The target is a Knr4/Smi1-like domain-containing protein from Gimesia.

Target sequence: MLSEYLLLSDQMRPGYSASLGSANVASEKEFLQEHKTLPDFFIRLYSEVEGTRAGIEDQSLMDFLPGYRLIHWAELRDCCETCHKILGIDGYYPFLANYSSDFYCWKDGAVYDVSHDCPTPTLIHHSVADFLKTICGCYTSGVYFLDEDGYLDYDFEQERLLAIKLNPQVDYWLEG

Starting nanobody, numbered sequentially along its chain: EVQLVESGGGLVQAGGSLRLSCVASGITYDLVAMAWYRQPPGNERDWVATIYRRYLYYADSVKGRFTVSRDNAKNTLYLQMNSLEPEDTATYYCWDIANFIWGQGTLVTVSS

This is the structural model for those sequences.
Amino acid sequence: MLSEYLLLSDQMRPGYSASLGSANVASEKEFLQEHKTLPDFFIRLYSEVEGTRAGIEDQSLMDFLPGYRLIHWAELRDCCETCHKILGIDGYYPFLANYSSDFYCWKDGAVYDVSHDCPTPTLIHHSVADFLKTICGCYTSGVYFLDEDGYLDYDFEQERLLAIKLNPQVDYWLEG
Amino acid sequence: EVQLVESGGGLVQAGGSLRLSCVASGITYDLVAMAWYRQPPGNERDWVATIYRRYLYYADSVKGRFTVSRDNAKNTLYLQMNSLEPEDTATYYCWDIANFIWGQGTLVTVSS
């Protein structure tokens, strides 16, 4: 699922994919089995990586994409509770978190932005495949780059132009 | 041993201002991702503001009145609170997002 994205990430930030941790297959399967209601997306995701660790030594490796860390599986329950508080409904499953209380959520194969100050989720990708194509394209086109301190950053307008192309009929990208 | 210590809380009349400080000690890293939370009496801890690199985030209830900032030379996070309202009464905590470390809190009381 993540292999192309992690290769691109490692080219820019050596050691990034290693920083996400490798699943202990036996322990991860037992944890995921106790969470039987999780969509298959999460089973696949957390079979590949653990997520951004608390207490990471190199903070330039926190972002999965600019402004958002990959939620560690140990934090998933708390993040789901926060999303429920924001939306007042179930069915939106967070997998990225920023540094406030905003999330990228999975729902029925699509990807949504969930902002702490908006009770309505916003569609940003019709599918996980569109999401992965978009973020891989951001590396290959130079939309993602390192700032002068070595932190992952991005060109907002160039991201929007690329995302319009790769996510047809998604209004989020048309509205600046 | 990493510690976060808040200060600058106190009693203030509505419409007044306070500046909170959060000093980090025992750290070997820059304060890159830091937040302020508050816990009103008898309520849950609520997010207030975050500073992450060049990005600033604010809860709607404080936007335009509060300003978060950082002084890396002093390992200090600030919260400038203007136009205070009685609803801002709370214990204010700083939070190191990357390391999951809370400060001990500083009490702010806004009287009408």

Every structure and every effect on binding described here is computed rather than measured.

Where does a design with the swaps V32Y and A98F stand relative to the starting nanobody?

Behind it, in predicted binding. In the binder's CDR1, Tyr32 lies against the target's Gln59 and Tyr151, just as valine does. In CDR3, Phe98 keeps alanine's backbone hydrogen bond to target Gly55 and its contact with Gln59, and it also spreads over Gly55, Ile56 and Glu57. These contacts do not explain the setback, though two new rings flanking Gln59 may be hard to accommodate. The starting nanobody remains the working design, on which the next swaps are made.

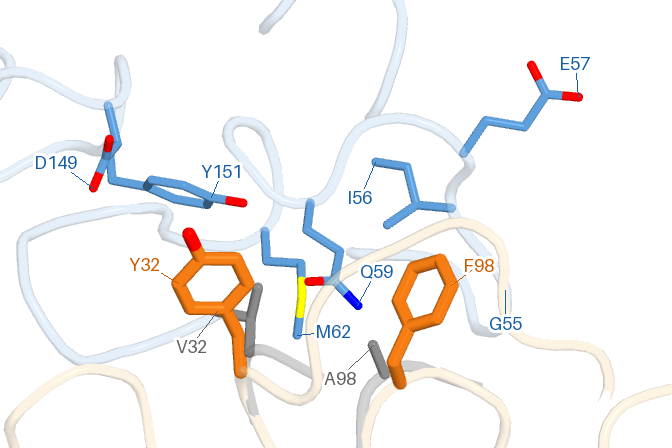
A98F and V32Y, with old side chains in gray, new ones in orange, and target residues including Gly55, Gln59 and Tyr151 in blue. Dashes in these pictures mark polar contacts in a single prediction; the text goes by what most predictions agree on, which may be fewer bonds.

Is A33P with F100L predicted to improve on the working design?

No, it is a large step backward, and the nanobody can no longer be placed reliably on the target. Before the swaps, Ala33 in CDR1 only grazes the target's Gln59, Met62 and Tyr99, while Phe100 in CDR3 rests on target Ala54. Proline restricts the backbone and removes an amide hydrogen, so it may distort the base of CDR1, although the loss of the Phe100 ring could also contribute. Neither swap is kept.

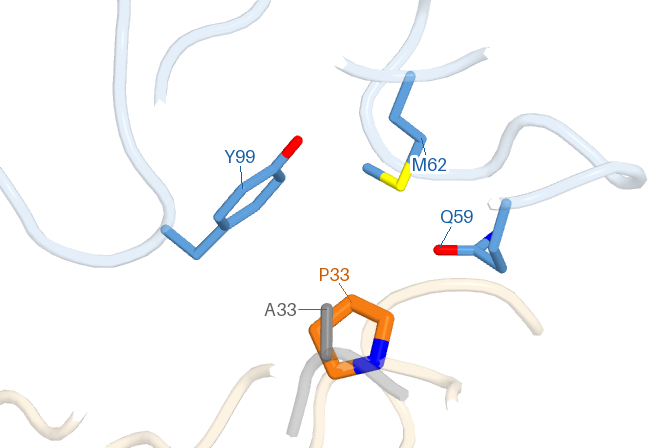
A33P beside the target's Gln59, Met62 and Tyr99.

Is binding to the target diminished by A33L and Y52F?

Yes, predicted binding falls sharply. The binder's Tyr52, in CDR2, sits against target Asp63 and Tyr99 and hydrogen-bonds to Asp63. Phenylalanine keeps the ring but lacks the hydroxyl for such a bond, and leucine adds bulk at position 33, where there may be room for little more than a methyl group. No dependable model of the complex emerges, so both explanations are inferences, and the working design stays as it is.

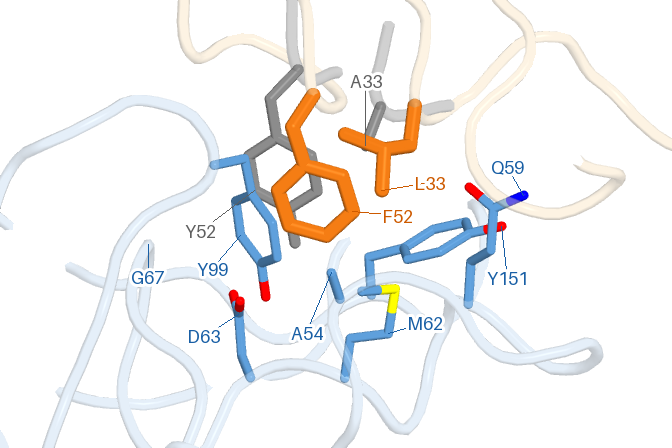
Y52F and A33L among target residues including Met62, Asp63 and Tyr99.

Assuming a design with V32Y and Y52L were built, would it beat the working design?

Probably not; it is expected to fall far short. The swaps put a large ring where the binder's Val32 meets target Gln59 and Tyr151, and take away the ring and hydroxyl with which its Tyr52 engages target Asp63 and Tyr99. Leucine offers neither a flat face nor a side-chain hydrogen bond, which may matter here. The new contacts are too uncertain to describe, and both swaps are dropped.

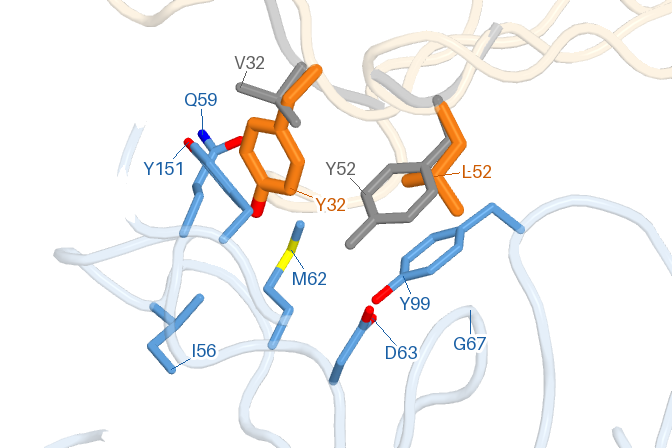
Y52L and V32Y laid onto the working design's pose, near target Gln59, Asp63, Tyr99 and Tyr151.

How does Y29S with A33P compare with the working design?

It comes out far behind in the prediction, with no clear binding arrangement. Both CDR1 residues make only light contact beforehand: Tyr29 with target Gln59, and Ala33 with target Gln59, Met62 and Tyr99. Since so little direct contact is at stake, a change in loop shape is a plausible cause. Proline at 33 has now appeared in two poor designs, though never alone. The pair is set aside.

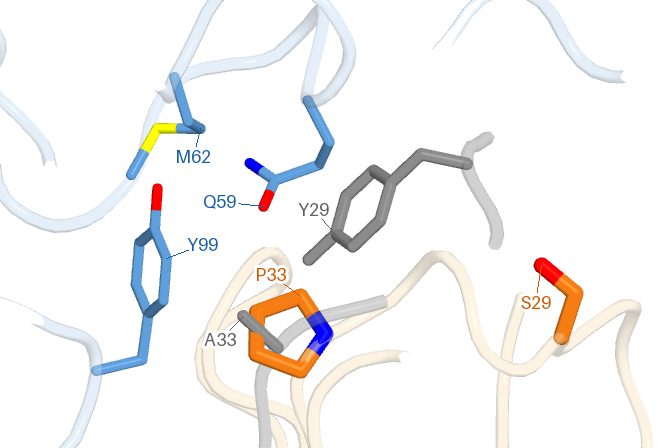
A33P and Y29S with the target's Gln59, Met62 and Tyr99.

Do R53N and Y55P make for an improvement in predicted binding?

No, they are a major step backward. In the working design, this part of CDR2 faces an acidic patch. Its Arg53 forms salt bridges with target Asp147 and Asp153, leans on Tyr151 and hydrogen-bonds to the backbone of Leu152, while the binder's Tyr55 also hydrogen-bonds to Asp153. The variant cannot be positioned with confidence, but a short, neutral asparagine and a proline would be unlikely to sustain that network. Arg53 and Tyr55 stay.

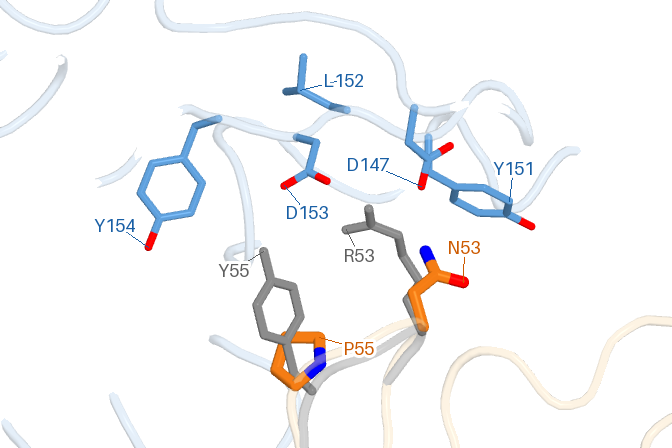
R53N and Y55P overlaid on the working design's pose, with target Asp147, Tyr151, Leu152 and Asp153.

Does binding weaken with Y52I and I97F?

Yes, it is computed to weaken greatly, and the docking becomes uncertain. The binder's Tyr52 and its CDR3 residue Ile97 both press against target Tyr99 in the working design. Exchanging a ring for a branched chain at one position and doing the reverse at the other probably spoils the fit around that tyrosine. Isoleucine also cannot supply the side-chain hydrogen bond to target Asp63. Neither swap goes forward.

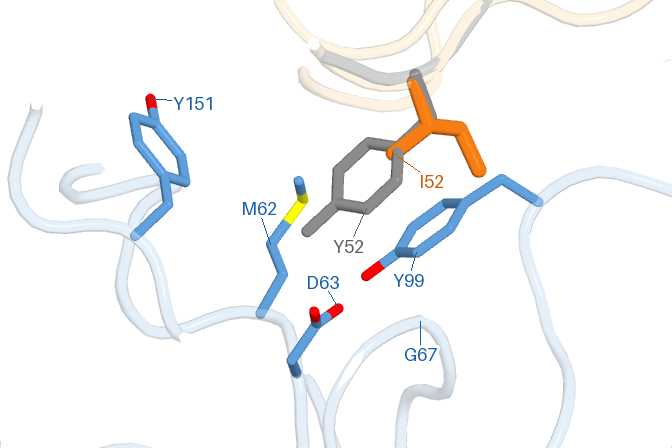
Y52I laid onto the working design's pose, near target Met62, Asp63 and Tyr99.

If A33V and A98S were made together, would the nanobody bind better?

Probably not; it is predicted to fall short. The binder's Ala33 skims target Gln59, Met62 and Tyr99, and its Ala98 touches Gln59 while bonding backbone to backbone with target Gly55. Serine could in principle keep that bond, but there is no trustworthy structure in which to check. Extra bulk at 33 or extra polarity at 98 may be responsible, and the working design keeps both alanines.

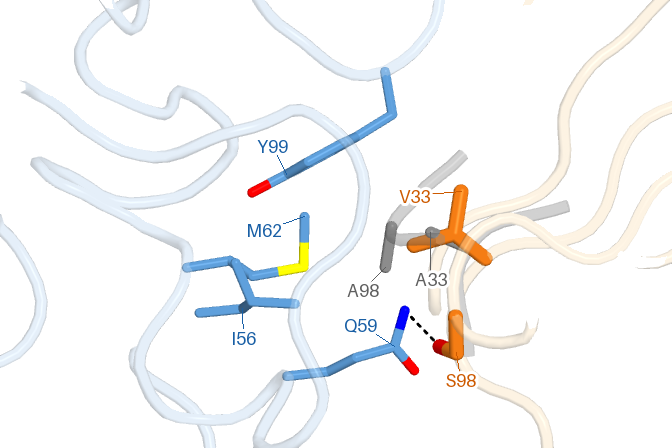
A98S and A33V beside target Ile56, Gln59, Met62 and Tyr99.

Where do V32I and F100R leave the nanobody relative to the working design?

Ahead, in predicted binding. Ile32 touches the same target residues as valine, Gln59 and Tyr151. The visible change is in CDR3, where Phe100 only rests on target Ala54. Arg100 keeps that contact and adds a hydrogen bond to the backbone of target Thr52 and a salt bridge with Glu75, at the price of approaching the target's positively charged Arg69. The new polar contacts plausibly outweigh the repulsion, although the two swaps are not tested separately. Both enter the working design.

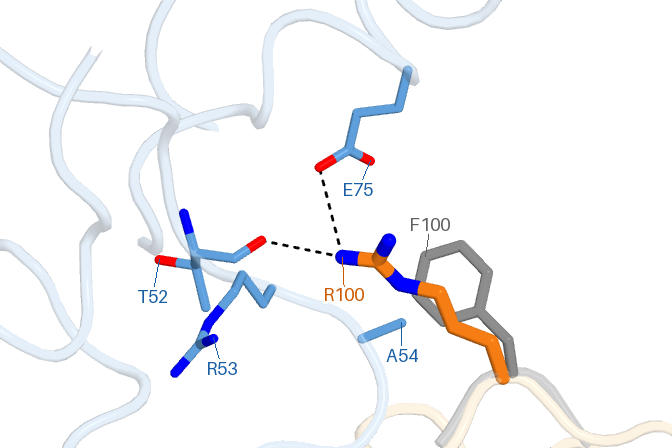
F100R with the target's Thr52, Arg53, Ala54 and Glu75.

Is Y29S with I32S predicted to improve on this new working design?

No, it loses a great deal of ground, and its placement on the target is unresolved. Two small polar residues now stand in CDR1 where Tyr29 brushes target Gln59 and Ile32 covers target Gln59 and Tyr151. Removing so much side chain at once may cost packing or loosen the loop, but the share of each swap is unknown. The working design is unchanged.

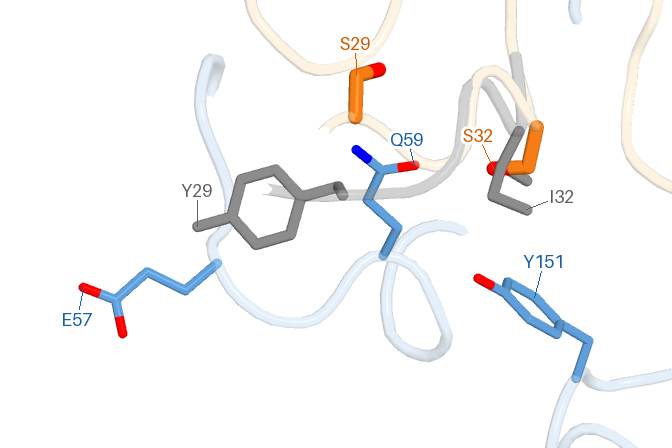
I32S and Y29S superimposed on the working design's pose, with target Glu57, Gln59 and Tyr151.

Is binding diminished in a design carrying I32V and R100P?

Yes, according to the prediction. Val32 retains the contacts with target Gln59 and Tyr151. Pro100 still meets target Ala54 but gives up the hydrogen bond to Thr52 and the salt bridge with Glu75. Elsewhere, binder Tyr52 gains contact with target Asp63, and binder Tyr58 gains a backbone hydrogen bond to target His116. Those gains apparently do not compensate, which supports the idea that arginine's polar contacts are useful. Ile32 and Arg100 are retained.

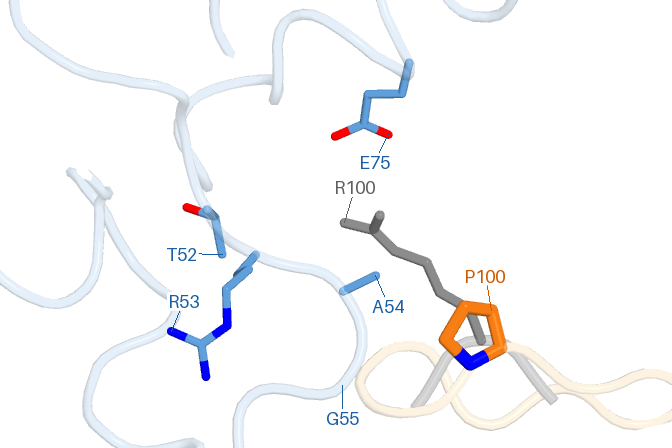
R100P near target Thr52, Ala54, Gly55 and Glu75.

Assuming I32S and T50S were built in, would the result beat the working design?

Most likely, yes, as its predicted binding is better. Ser32 trades isoleucine's packing against target Gln59 and Tyr151 for a hydrogen bond to Gln59. In CDR2, Ser50 preserves threonine's hydrogen bond to the backbone of target Tyr99 but no longer packs against that residue. Meanwhile, the binder's framework Trp47 gains contact with target Ser101, and its Arg53 switches a salt bridge from target Asp153 to Asp149.

The smaller side chains may let the nanobody settle a little differently. Because I32S fares badly alongside Y29S, its value may depend on its partner, or the earlier loss may belong to Y29S. Ser32 and Ser50 join Arg100 in the working design.

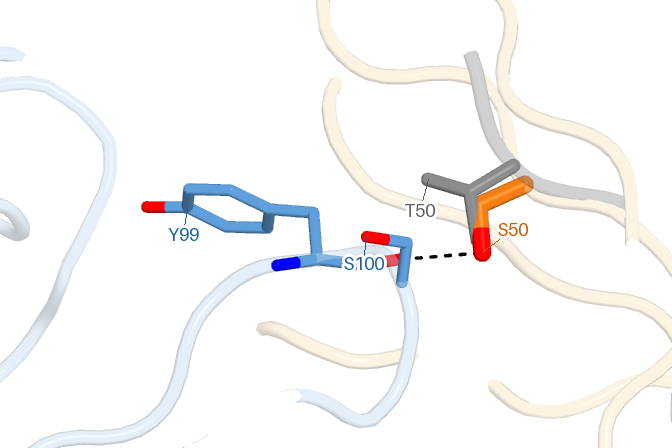
T50S beside the target's Tyr99 and Ser100.

Where does A33G with N99Q stand against the updated working design?

Far behind, by prediction, and without a well-defined complex. In the working design, Ala33 now sits against target Tyr99, and the binder's Asn99 in CDR3 lightly touches target Ala54 and Gly55. Glycine removes the contacting methyl group and makes the backbone more flexible, while glutamine lengthens a marginal side chain. Designs with glycine, valine, leucine or proline at 33 all lose ground, which suggests that alanine fits closely, although each carries a second swap. This pair is dropped too.

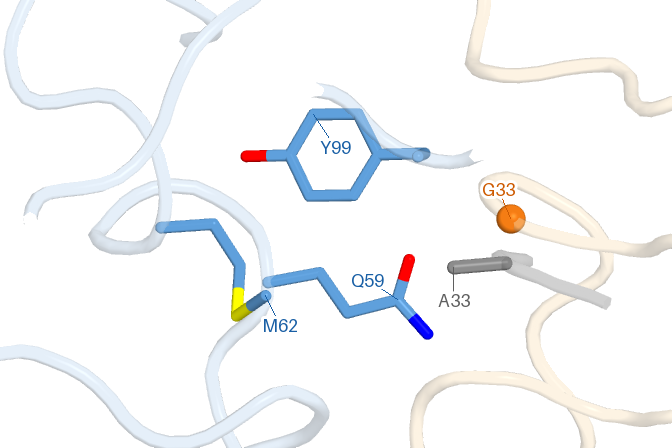
A33G with target Gln59, Met62 and Tyr99.

Are Y52I and Y55H expected to bring an improvement?

No, they bring a steep decline in predicted binding. At this stage the binder's Tyr52 lies against target Tyr99 without its earlier hydrogen bond to Asp63, and its Tyr55 has no consistent partner on the target. That hints that the ring at 52 matters in its own right, though histidine at 55 could disturb CDR2 indirectly. The modelled complex is too uncertain to settle the matter, and both tyrosines stay.

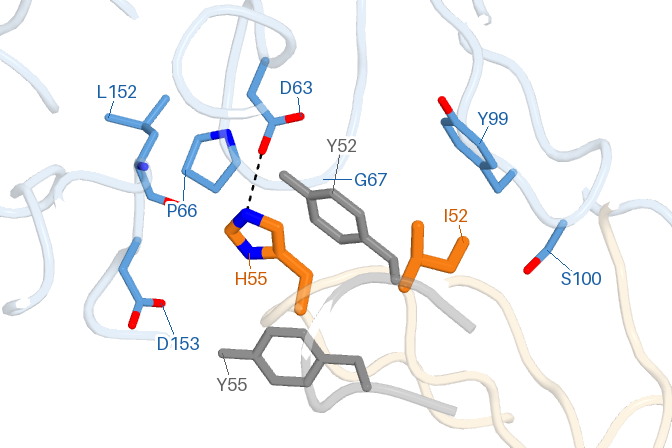
Y52I and Y55H among target residues including Asp63, Tyr99 and Asp153.

Do S50T and R100L reduce binding to the target?

Yes, the computed loss is large, and no reliable binding geometry remains. Leucine might preserve some of Arg100's packing against target Ala54 and Glu75, but its side chain can form neither the salt bridge with Glu75 nor the hydrogen bond to Thr52. Threonine at binder position 50 bonds to the backbone of target Tyr99 in earlier designs, as serine does now, though its extra methyl group may be less welcome when Ser32 is present. Neither swap is adopted.

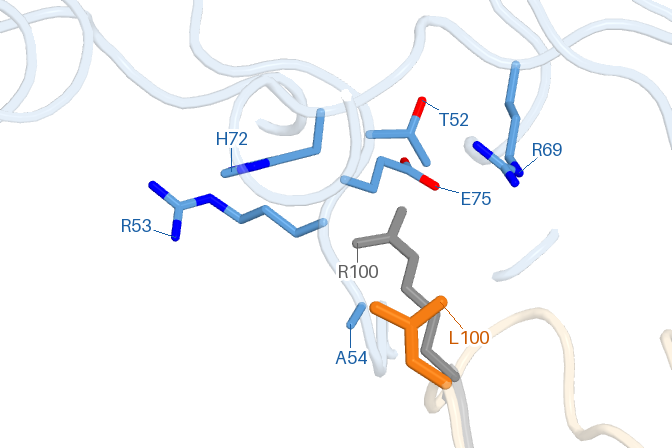
R100L laid onto the working design's pose, with target Thr52, Ala54, Arg69 and Glu75.

Would a nanobody built with S32V and S50T outdo the working design?

Probably not; its predicted binding falls short. Val32 exchanges the hydrogen bond to target Gln59 for packing against Gln59 and Tyr151, and Thr50 again both touches and bonds to target Tyr99. The binder's Tyr52 recovers its bond to target Asp63, and its Arg53 returns to target Leu152 and Asp153 while leaving Asp149.

In the framework, however, Arg45 loses a backbone hydrogen bond to target Lys85, and Trp47 loses contact with target Ser101. The two serines thus seem to favor a seating that engages the framework more fully, and they stay.

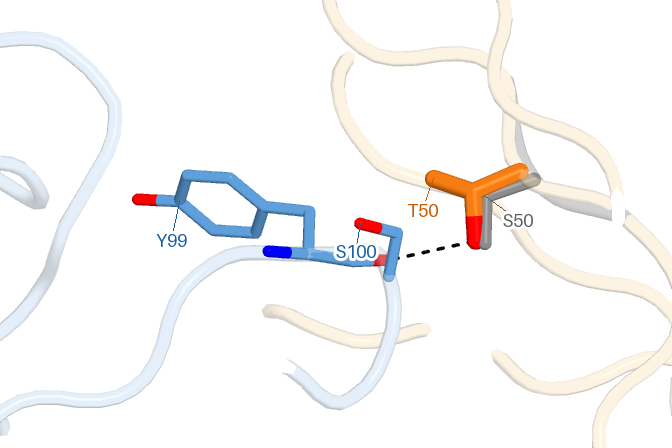
S50T next to target Tyr99 and Ser100.

How does a design with Y52E and N99H stand relative to the working design?

It is predicted to be far behind, with no convincing placement on the target. Glutamate removes the binder ring that rests on target Tyr99 and probably brings a negative charge near target Asp63. Histidine adds bulk where the binder's Asn99 only skirts target Ala54 and Gly55. Lost packing and charge repulsion at 52 are plausible causes, though the swaps cannot be separated. Both are discarded.

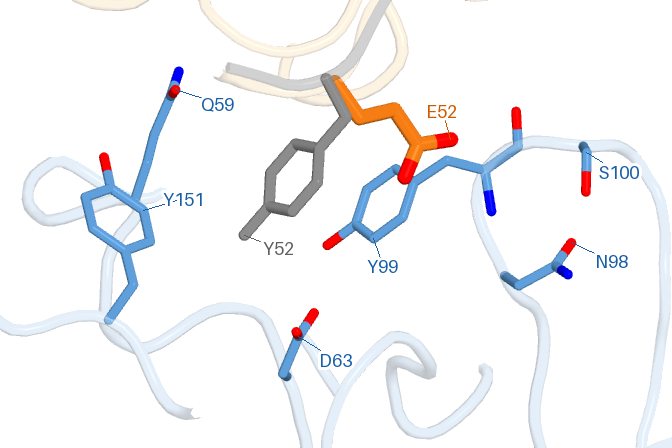
Y52E overlaid on the working design's pose, near target Asp63, Asn98, Tyr99 and Ser100.

Which design comes out best overall?

The one carrying V32S, T50S and F100R relative to the start. It is predicted to bind far better than the starting nanobody, and its interface is modelled with moderate confidence.

Final sequence: EVQLVESGGGLVQAGGSLRLSCVASGITYDLSAMAWYRQPPGNERDWVASIYRRYLYYADSVKGRFTVSRDNAKNTLYLQMNSLEPEDTATYYCWDIANRIWGQGTLVTVSS

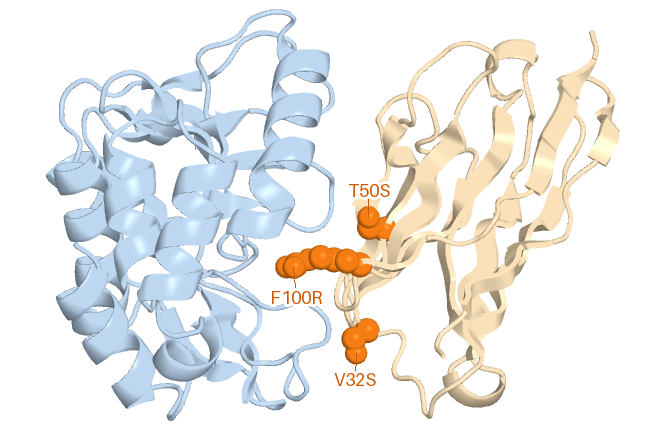
The whole final complex, with the target in pale blue, the binder in pale orange and the side chains that differ from the start as orange spheres.

What does this target want from a binder?

The predictions favor a close fit around the target's Tyr99, supplied by the binder's Ala33, Tyr52 and Ile97, with Ser50 bonding to its backbone. They favor pairing that serine with another at binder position 32, which hydrogen-bonds to target Gln59. They also favor long, positive side chains facing the acidic patches: binder Arg53 for target Asp147 and Asp149, and binder Arg100 for target Glu75. A small Ala98 holds CDR3 against the backbone of target Gly55. The framework contributes as well, with Trp47 against target Ser100, Ser101 and His116, and Glu44, Arg45 and Asp46 around target Lys85.

The predictions disfavor designs that resize binder Ala33, replace Tyr52, remove the charge at 53 or 100, shrink Tyr29 to serine, put rings at 32 or 98, or introduce proline at the loop positions tried. Since every swap is made alongside another, these preferences are firmer for the combinations than for any single residue.